Q: What is the target?

A: A DUF1870 domain-containing protein from Halomonadaceae. The site is a mostly helical surface with an adjoining loop.

Q: Here is the target sequence: MNAKELQALRKMLMLDVSEAAEIIGGVSKRSWQYWEAGRSPVPDDVEDKMLGLLTQRQYLMDEIEAKLDKEGDTISVPFYVHHAEFSEANPGKGILPWRISQSVAAELYANNLVNLK

And the starting antibody Fv, numbered sequentially along each chain: VH: EVQLVQSGAEVKKPGSSVKVSCKASGGSFRSSVISWVRQAPGQGLEWMGVIYIVLGYANYAQKFQGRVTITADESTSTAYMELSSLRSEDTAVYYCARHLLSSPYFSYWGQGTLVTVSS VL: NFMLTQPHSVSESPGKTVTISCTRSSGAFSSGALQWYQQRPGSAPTTVIYEGKKRPSGVPDRFSGSIDSSSNSASLTISGLKTEDEADYYCQSFDALTWITVFGGGTKLTVL

This is the structural model for those sequences.
Amino acid sequence: MNAKELQALRKMLMLDVSEAAEIIGGVSKRSWQYWEAGRSPVPDDVEDKMLGLLTQRQYLMDEIEAKLDKEGDTISVPFYVHHAEFSEANPGKGILPWRISQSVAAELYANNLVNLK
Amino acid sequence: EVQLVQSGAEVKKPGSSVKVSCKASGGSFRSSVISWVRQAPGQGLEWMGVIYIVLGYANYAQKFQGRVTITADESTSTAYMELSSLRSEDTAVYYCARHLLSSPYFSYWGQGTLVTVSS
Amino acid sequence: NFMLTQPHSVSESPGKTVTISCTRSSGAFSSGALQWYQQRPGSAPTTVIYEGKKRPSGVPDRFSGSIDSSSNSASLTISGLKTEDEADYYCQSFDALTWITVFGGGTKLTVL
Repeated sequence: MNAKELQALRKMLMLDVSEAAEIIGGVSKRSWQYWEAGRSPVPDDVEDKMLGLLTQRQYLMDEIEAKLDKEGDTISVPFYVHHAEFSEANPGKGILPWRISQSVAAELYANNLVNLK
Repeated sequence: EVQLVQSGAEVKKPGSSVKVSCKASGGSFRSSVISWVRQAPGQGLEWMGVIYIVLGYANYAQKFQGRVTITADESTSTAYMELSSLRSEDTAVYYCARHLLSSPYFSYWGQGTLVTVSS
Repeated sequence: NFMLTQPHSVSESPGKTVTISCTRSSGAFSSGALQWYQQRPGSAPTTVIYEGKKRPSGVPDRFSGSIDSSSNSASLTISGLKTEDEADYYCQSFDALTWITVFGGGTKLTVL
């Protein structure tokens, strides 16, 4: 994984740099920025984590697409602007499930498959 | 091939805590997702929670939120489940089970650890 | 979240076919998020079906899985029943929004 691929995946997952640095990298924001700038190589364990999160994202995509197939109509999917809203609806759930839910909801909306609520 | 070996049976008093270990061998421990599943005598499987070792992320069933803590030690390839404020209904066989971040099915199971809570 | 409901018990004769149902209370099954486990007395569970219909190596092809979206249910079908198939069977799914696992209540299969 090169620097541009790392940055593209982080943005597709809707993670900000500080979230990605802490949760995925276990590093400072500055260290993560060095990876995305190509000043240091992306560690193999960071690549593995990013690819694993894409798999989790695909599970949520598949689940919502199955609901669309079952209902046959456009559905409304929650878009939680803030983690506090997600955590209120899903107590005890962290940043990663929240950000993946945003990423999926936005893609499905952009493809005219869902409305956001 | 992954193998999961759990710590031995325990007898505990109500109000105490228990910490069960699950040592993994074979495969990559870092890539593992370890769930804890319990089974009370004559009852079904009950999922308690999970640790995504590569992510350092733990998640718990709502029923156990606040009483269960799931951790991992990469240096020993061992996952732990600690259940506090034990009651007699916590008497069960406790299993660890492994899947990958890429698949949510439990491909490997530990042998089980019987925890008996009695006064 | 959702619940998975299974019949408490089913029984059938050797050589016959049995089907065990698993009904999801809300939302829809995706094919990638449904597993079936077999558990014999005194043993840990083992996987017989994963990702809706796939068999792990060593599981005979008389075990099959399916999903019926109209009834929001999944089925484990065991043909050519053998006495060694007598066990408890659990369906399991995954809530991709919250990353939690859900088990069905289990079904005791008796082969008589």

How are candidates judged?

A: Each is compared with the running best. All complexes are modeled, so structures and binding outcomes alike are predictions, not measurements.

Q: Is predicted binding preserved, improved, or reduced following heavy-chain P104L?

A: Improved, making this the running best. Proline and leucine both rest against target Y59 from CDR-H3, but leucine may cover the ring better. The gain comes despite heavy-chain R30 losing contact with target D45, and light-chain G27 its backbone hydrogen bond to target K70.

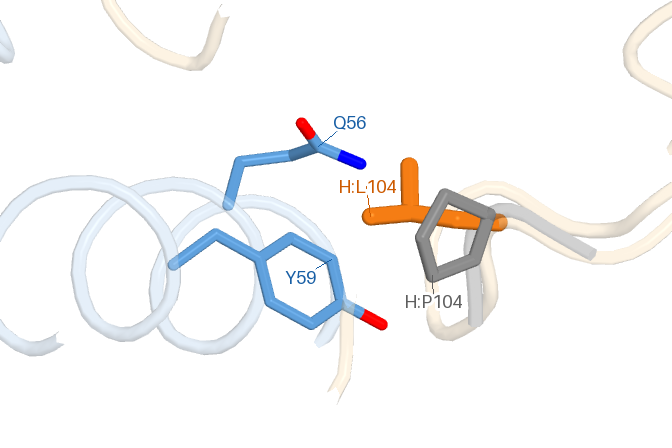
Heavy-chain P104L near target Q56 and Y59, with the old side chain gray, the new one orange and target residues blue. These views use one predicted model apiece and draw its polar contacts as dashes; a bond that most other predictions lack is treated as absent in the text.

Q: Is modeled binding worse or better with light-chain W99M?

A: Far worse. This CDR-L3 tryptophan lies against target Q56, L96, P97 and I100, and with methionine the complex cannot be modeled reliably. A slim, flexible chain probably cannot replace that broad ring.

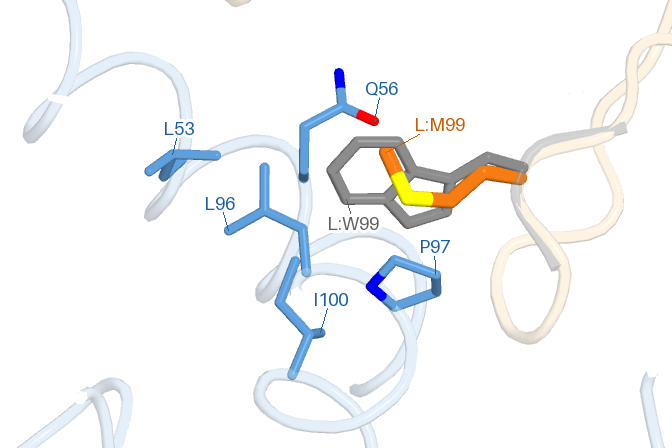
Light-chain W99M amid target Q56, L96, P97 and I100.

Q: Do heavy-chain V54F and light-chain W99S together loosen the predicted hold?

A: Yes, greatly, leaving no dependable binding arrangement. The CDR-H2 valine contacts target K49 in the running best. Losing the tryptophan again could suffice to explain the result, so phenylalanine's own effect is unknown.

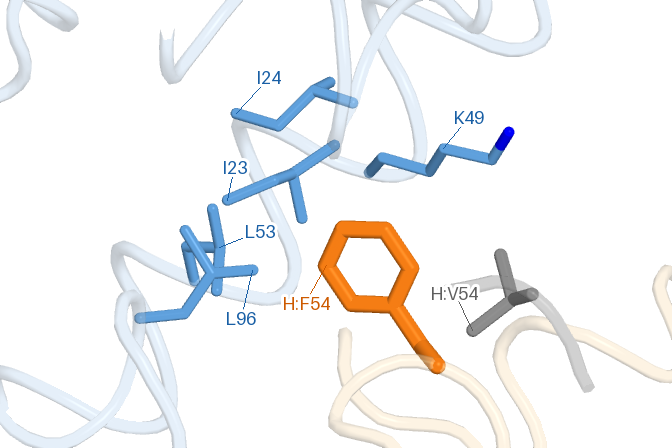
Heavy-chain V54F near target I23, I24, K49 and L53.

Q: Do heavy-chain V54D and L101I preserve, improve, or reduce computed binding?

A: They improve it, and both carry forward. Aspartate trades valine's backbone hydrogen bond to target K49 for a salt bridge. In CDR-H3, isoleucine keeps leucine's contact with target G52 but loses those with Q56. Charge pairing plausibly helps, though this candidate cannot separate the replacements.

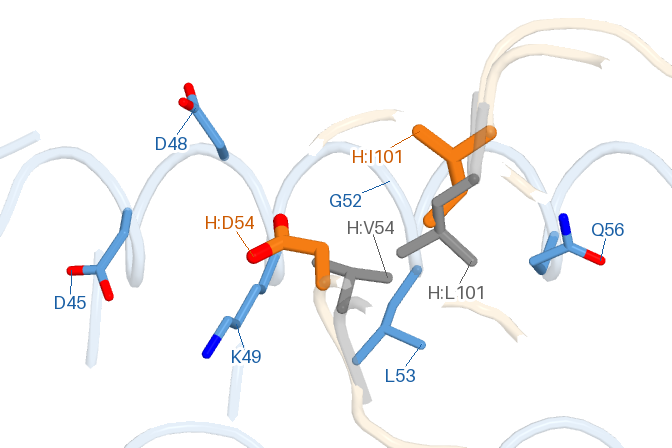
Heavy-chain V54D and L101I with target K49, G52 and Q56.

Q: Is binding expected to be worse or better with heavy-chain N59W?

A: Much worse. The CDR-H2 asparagine hydrogen-bonds to target K93. Tryptophan still touches that lysine, but the bond disappears, as does one from the heavy-chain Y60 backbone. Bulk seems a poor substitute for these polar contacts.

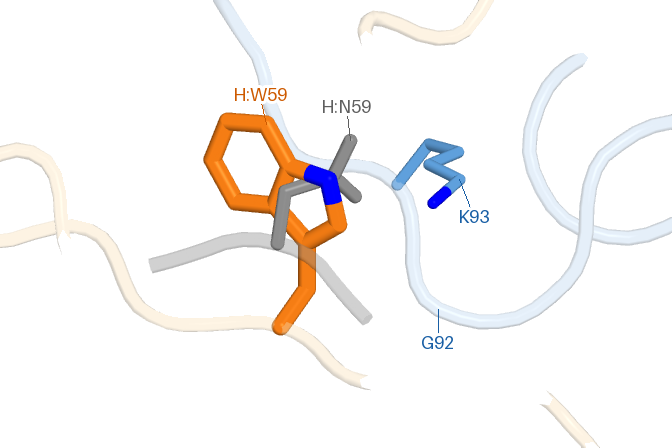
Heavy-chain N59W beside target G92 and K93.

Q: Does light-chain L97I weaken the modeled hold?

A: Yes. Leucine in CDR-L3 reaches both target L60 and F86, whereas isoleucine keeps only F86. Branching nearer the backbone apparently fits this hydrophobic patch less well.

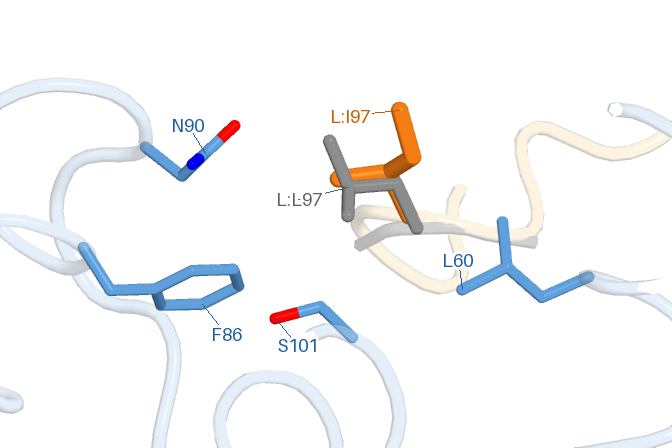
Light-chain L97I with target L60 and F86.

Q: Is predicted binding preserved, improved, or reduced following heavy-chain Y52T with light-chain I100Y?

A: Sharply reduced, with no trustworthy placement of the antibody. Beforehand, heavy-chain Y52 only grazes target Q56, while light-chain I100 leans on target K93. Either replacement, or both, could be responsible.

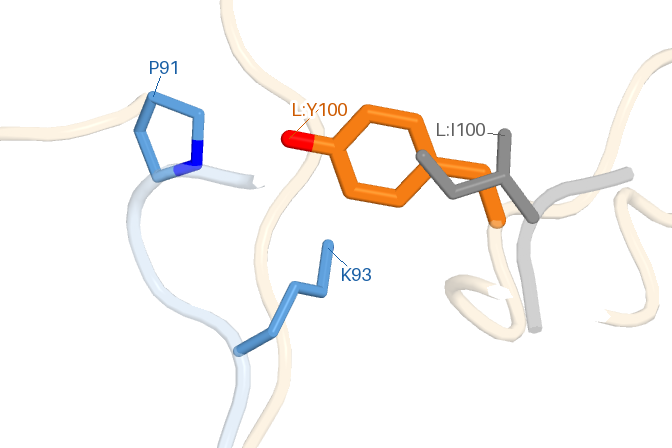
Light-chain I100Y near target P91 and K93.

Q: Is computed binding worse or better with heavy-chain L55W?

A: Better, and it joins the running best. Leucine here in CDR-H2 touches only target K49. Tryptophan hydrogen-bonds to that residue's backbone and also spreads over G52, L53, Q56 and L96, suggesting room for a large ring bearing a hydrogen-bond donor. Heavy-chain I101 also gains contact with target T55 and a backbone hydrogen bond to Y59.

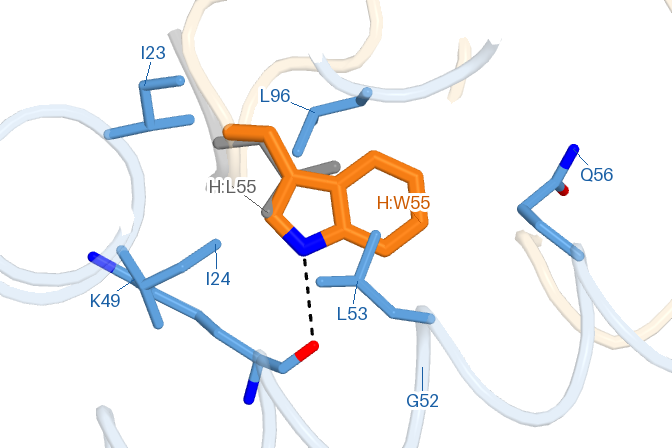
Heavy-chain L55W among target K49, G52, L53, Q56 and L96.

Q: Does heavy-chain D54S reduce the expected hold on the target?

A: Yes. Aspartate sits against target K49, although the running best no longer shows a salt bridge. Serine hardly reaches the lysine, so lost contact and lost negative charge may both matter.

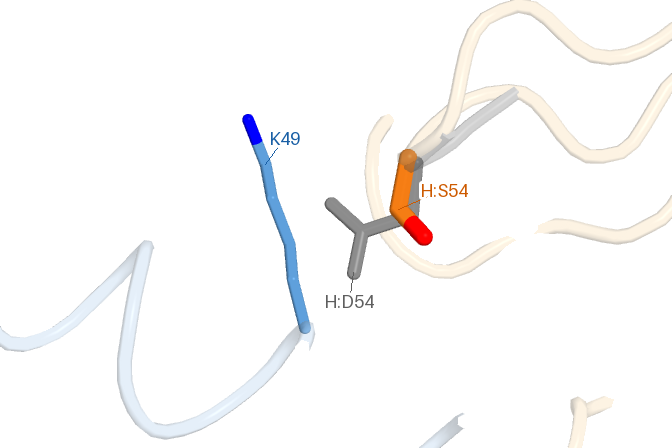
Heavy-chain D54S beside target K49.

Q: Do heavy-chain D54V and light-chain F94Y preserve, improve, or reduce modeled binding?

A: They reduce it. Valine still touches target K49. In CDR-L3, where phenylalanine merely skims the target, tyrosine hydrogen-bonds to Q56 and presses against Y59. Those added contacts are not enough to make the pair favorable.

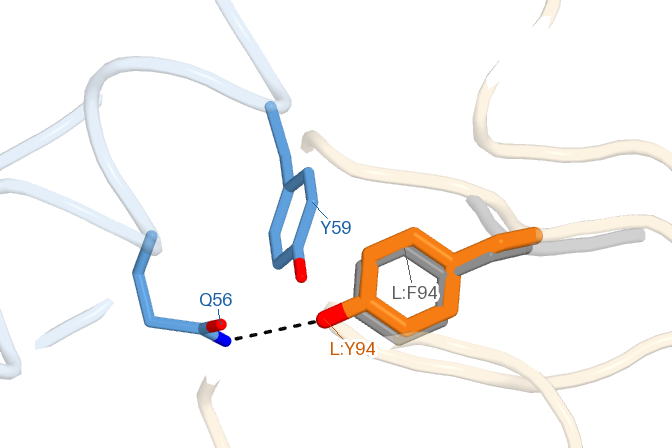
Light-chain F94Y with target Q56 and Y59.

Q: Is predicted binding worse or better with heavy-chain D54V alone?

A: Worse, so aspartate stays. Both residues contact target K49, which suggests that charge is aspartate's advantage, consistent with the serine result. Valine could therefore explain the previous candidate's decline, leaving light-chain F94Y unresolved.

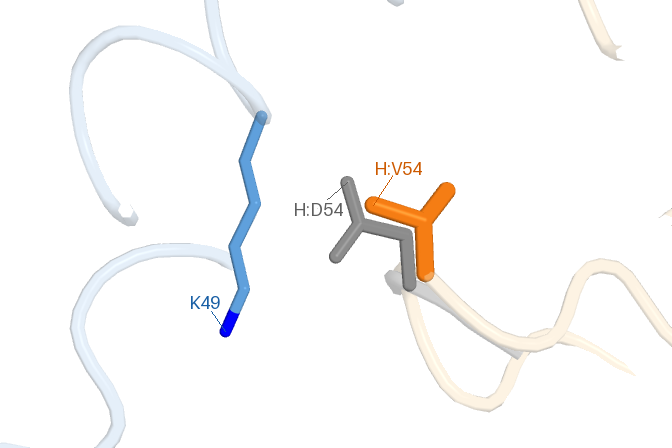
Heavy-chain D54V beside target K49.

Q: Does light-chain D95K loosen the computed hold?

A: Yes, severely. The CDR-L3 aspartate lies near target E63, also negative, so lysine might seem attractive, yet no convincing complex emerges. The contacts do not explain this; perhaps aspartate supports the loop's shape.

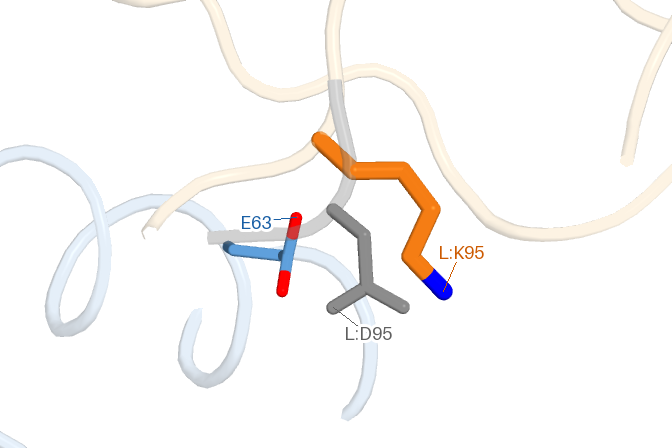
Light-chain D95K near target E63.

Q: Is modeled binding preserved, improved, or reduced following heavy-chain S102E?

A: Improved, and the replacement is kept. Serine and glutamate make the same backbone hydrogen bond from CDR-H3 to target Y59, so the contacts offer no clear reason.

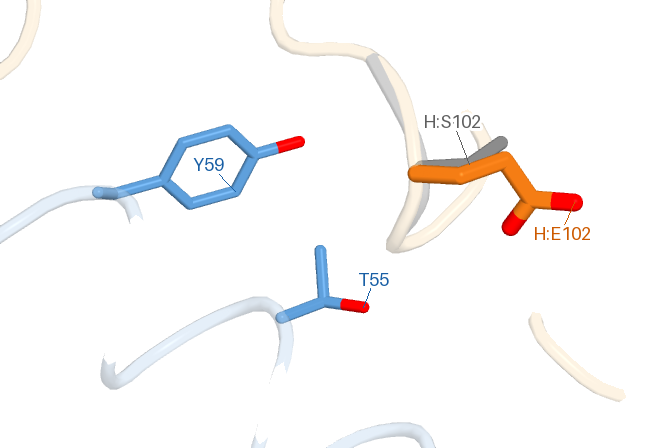
Heavy-chain S102E with target T55 and Y59.

Q: Is binding predicted to be worse or better with heavy-chain Y57N?

A: Far worse, and the antibody's placement becomes uncertain. The CDR-H2 tyrosine hydrogen-bonds to the target G94 backbone and lies against G94 and P97. Asparagine is probably too short to do both jobs.

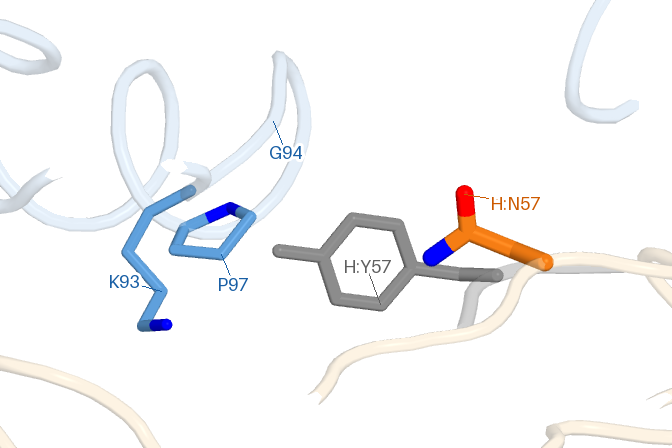
Heavy-chain Y57N, laid onto the earlier design's pose, near target K93, G94 and P97.

Q: Which candidate is best overall?

A: The one with heavy-chain V54D, L55W, L101I, S102E and P104L and an unchanged light chain. It is predicted to bind far better than the start, with a confidently modeled interface.

Its sequence is: VH: EVQLVQSGAEVKKPGSSVKVSCKASGGSFRSSVISWVRQAPGQGLEWMGVIYIDWGYANYAQKFQGRVTITADESTSTAYMELSSLRSEDTAVYYCARHLIESLYFSYWGQGTLVTVSS VL: NFMLTQPHSVSESPGKTVTISCTRSSGAFSSGALQWYQQRPGSAPTTVIYEGKKRPSGVPDRFSGSIDSSSNSASLTISGLKTEDEADYYCQSFDALTWITVFGGGTKLTVL

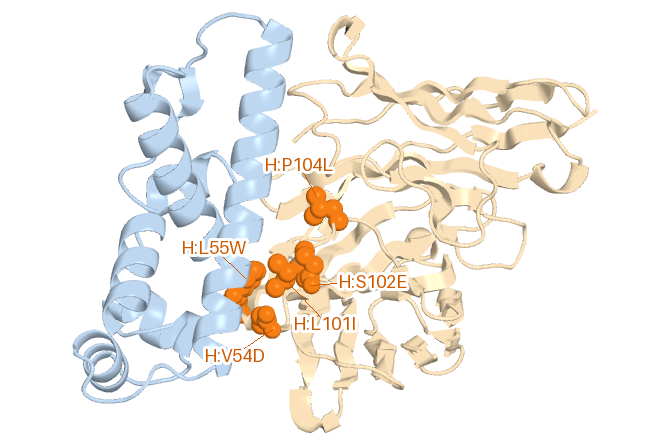
The final complex, with the target pale blue, the binder pale orange and side chains that differ from the start as orange spheres.

Q: What does this target want from a binder?

A: The predictions favor large aromatics at three positions: heavy-chain W55 along the target helix from K49 to Q56, heavy-chain Y57 at target G94 and P97, and light-chain W99 against target Q56, L96, P97 and I100. They also favor compact polar partners for the target's lysines, with acidic heavy-chain D54 beside K49 and heavy-chain N59 hydrogen-bonding to K93.

Leucine suits light-chain 97, against target L60 and F86, and heavy-chain 104, against target Y59. That tyrosine also takes backbone hydrogen bonds from heavy-chain 101 to 103, with glutamate preferred over serine at 102.

The models argue against shrinking light-chain W99 or heavy-chain Y57, putting tryptophan at heavy-chain 59, neutralizing heavy-chain D54, or shifting the branch of light-chain L97. They also disfavor lysine at light-chain 95, however inviting the nearby target E63 looks.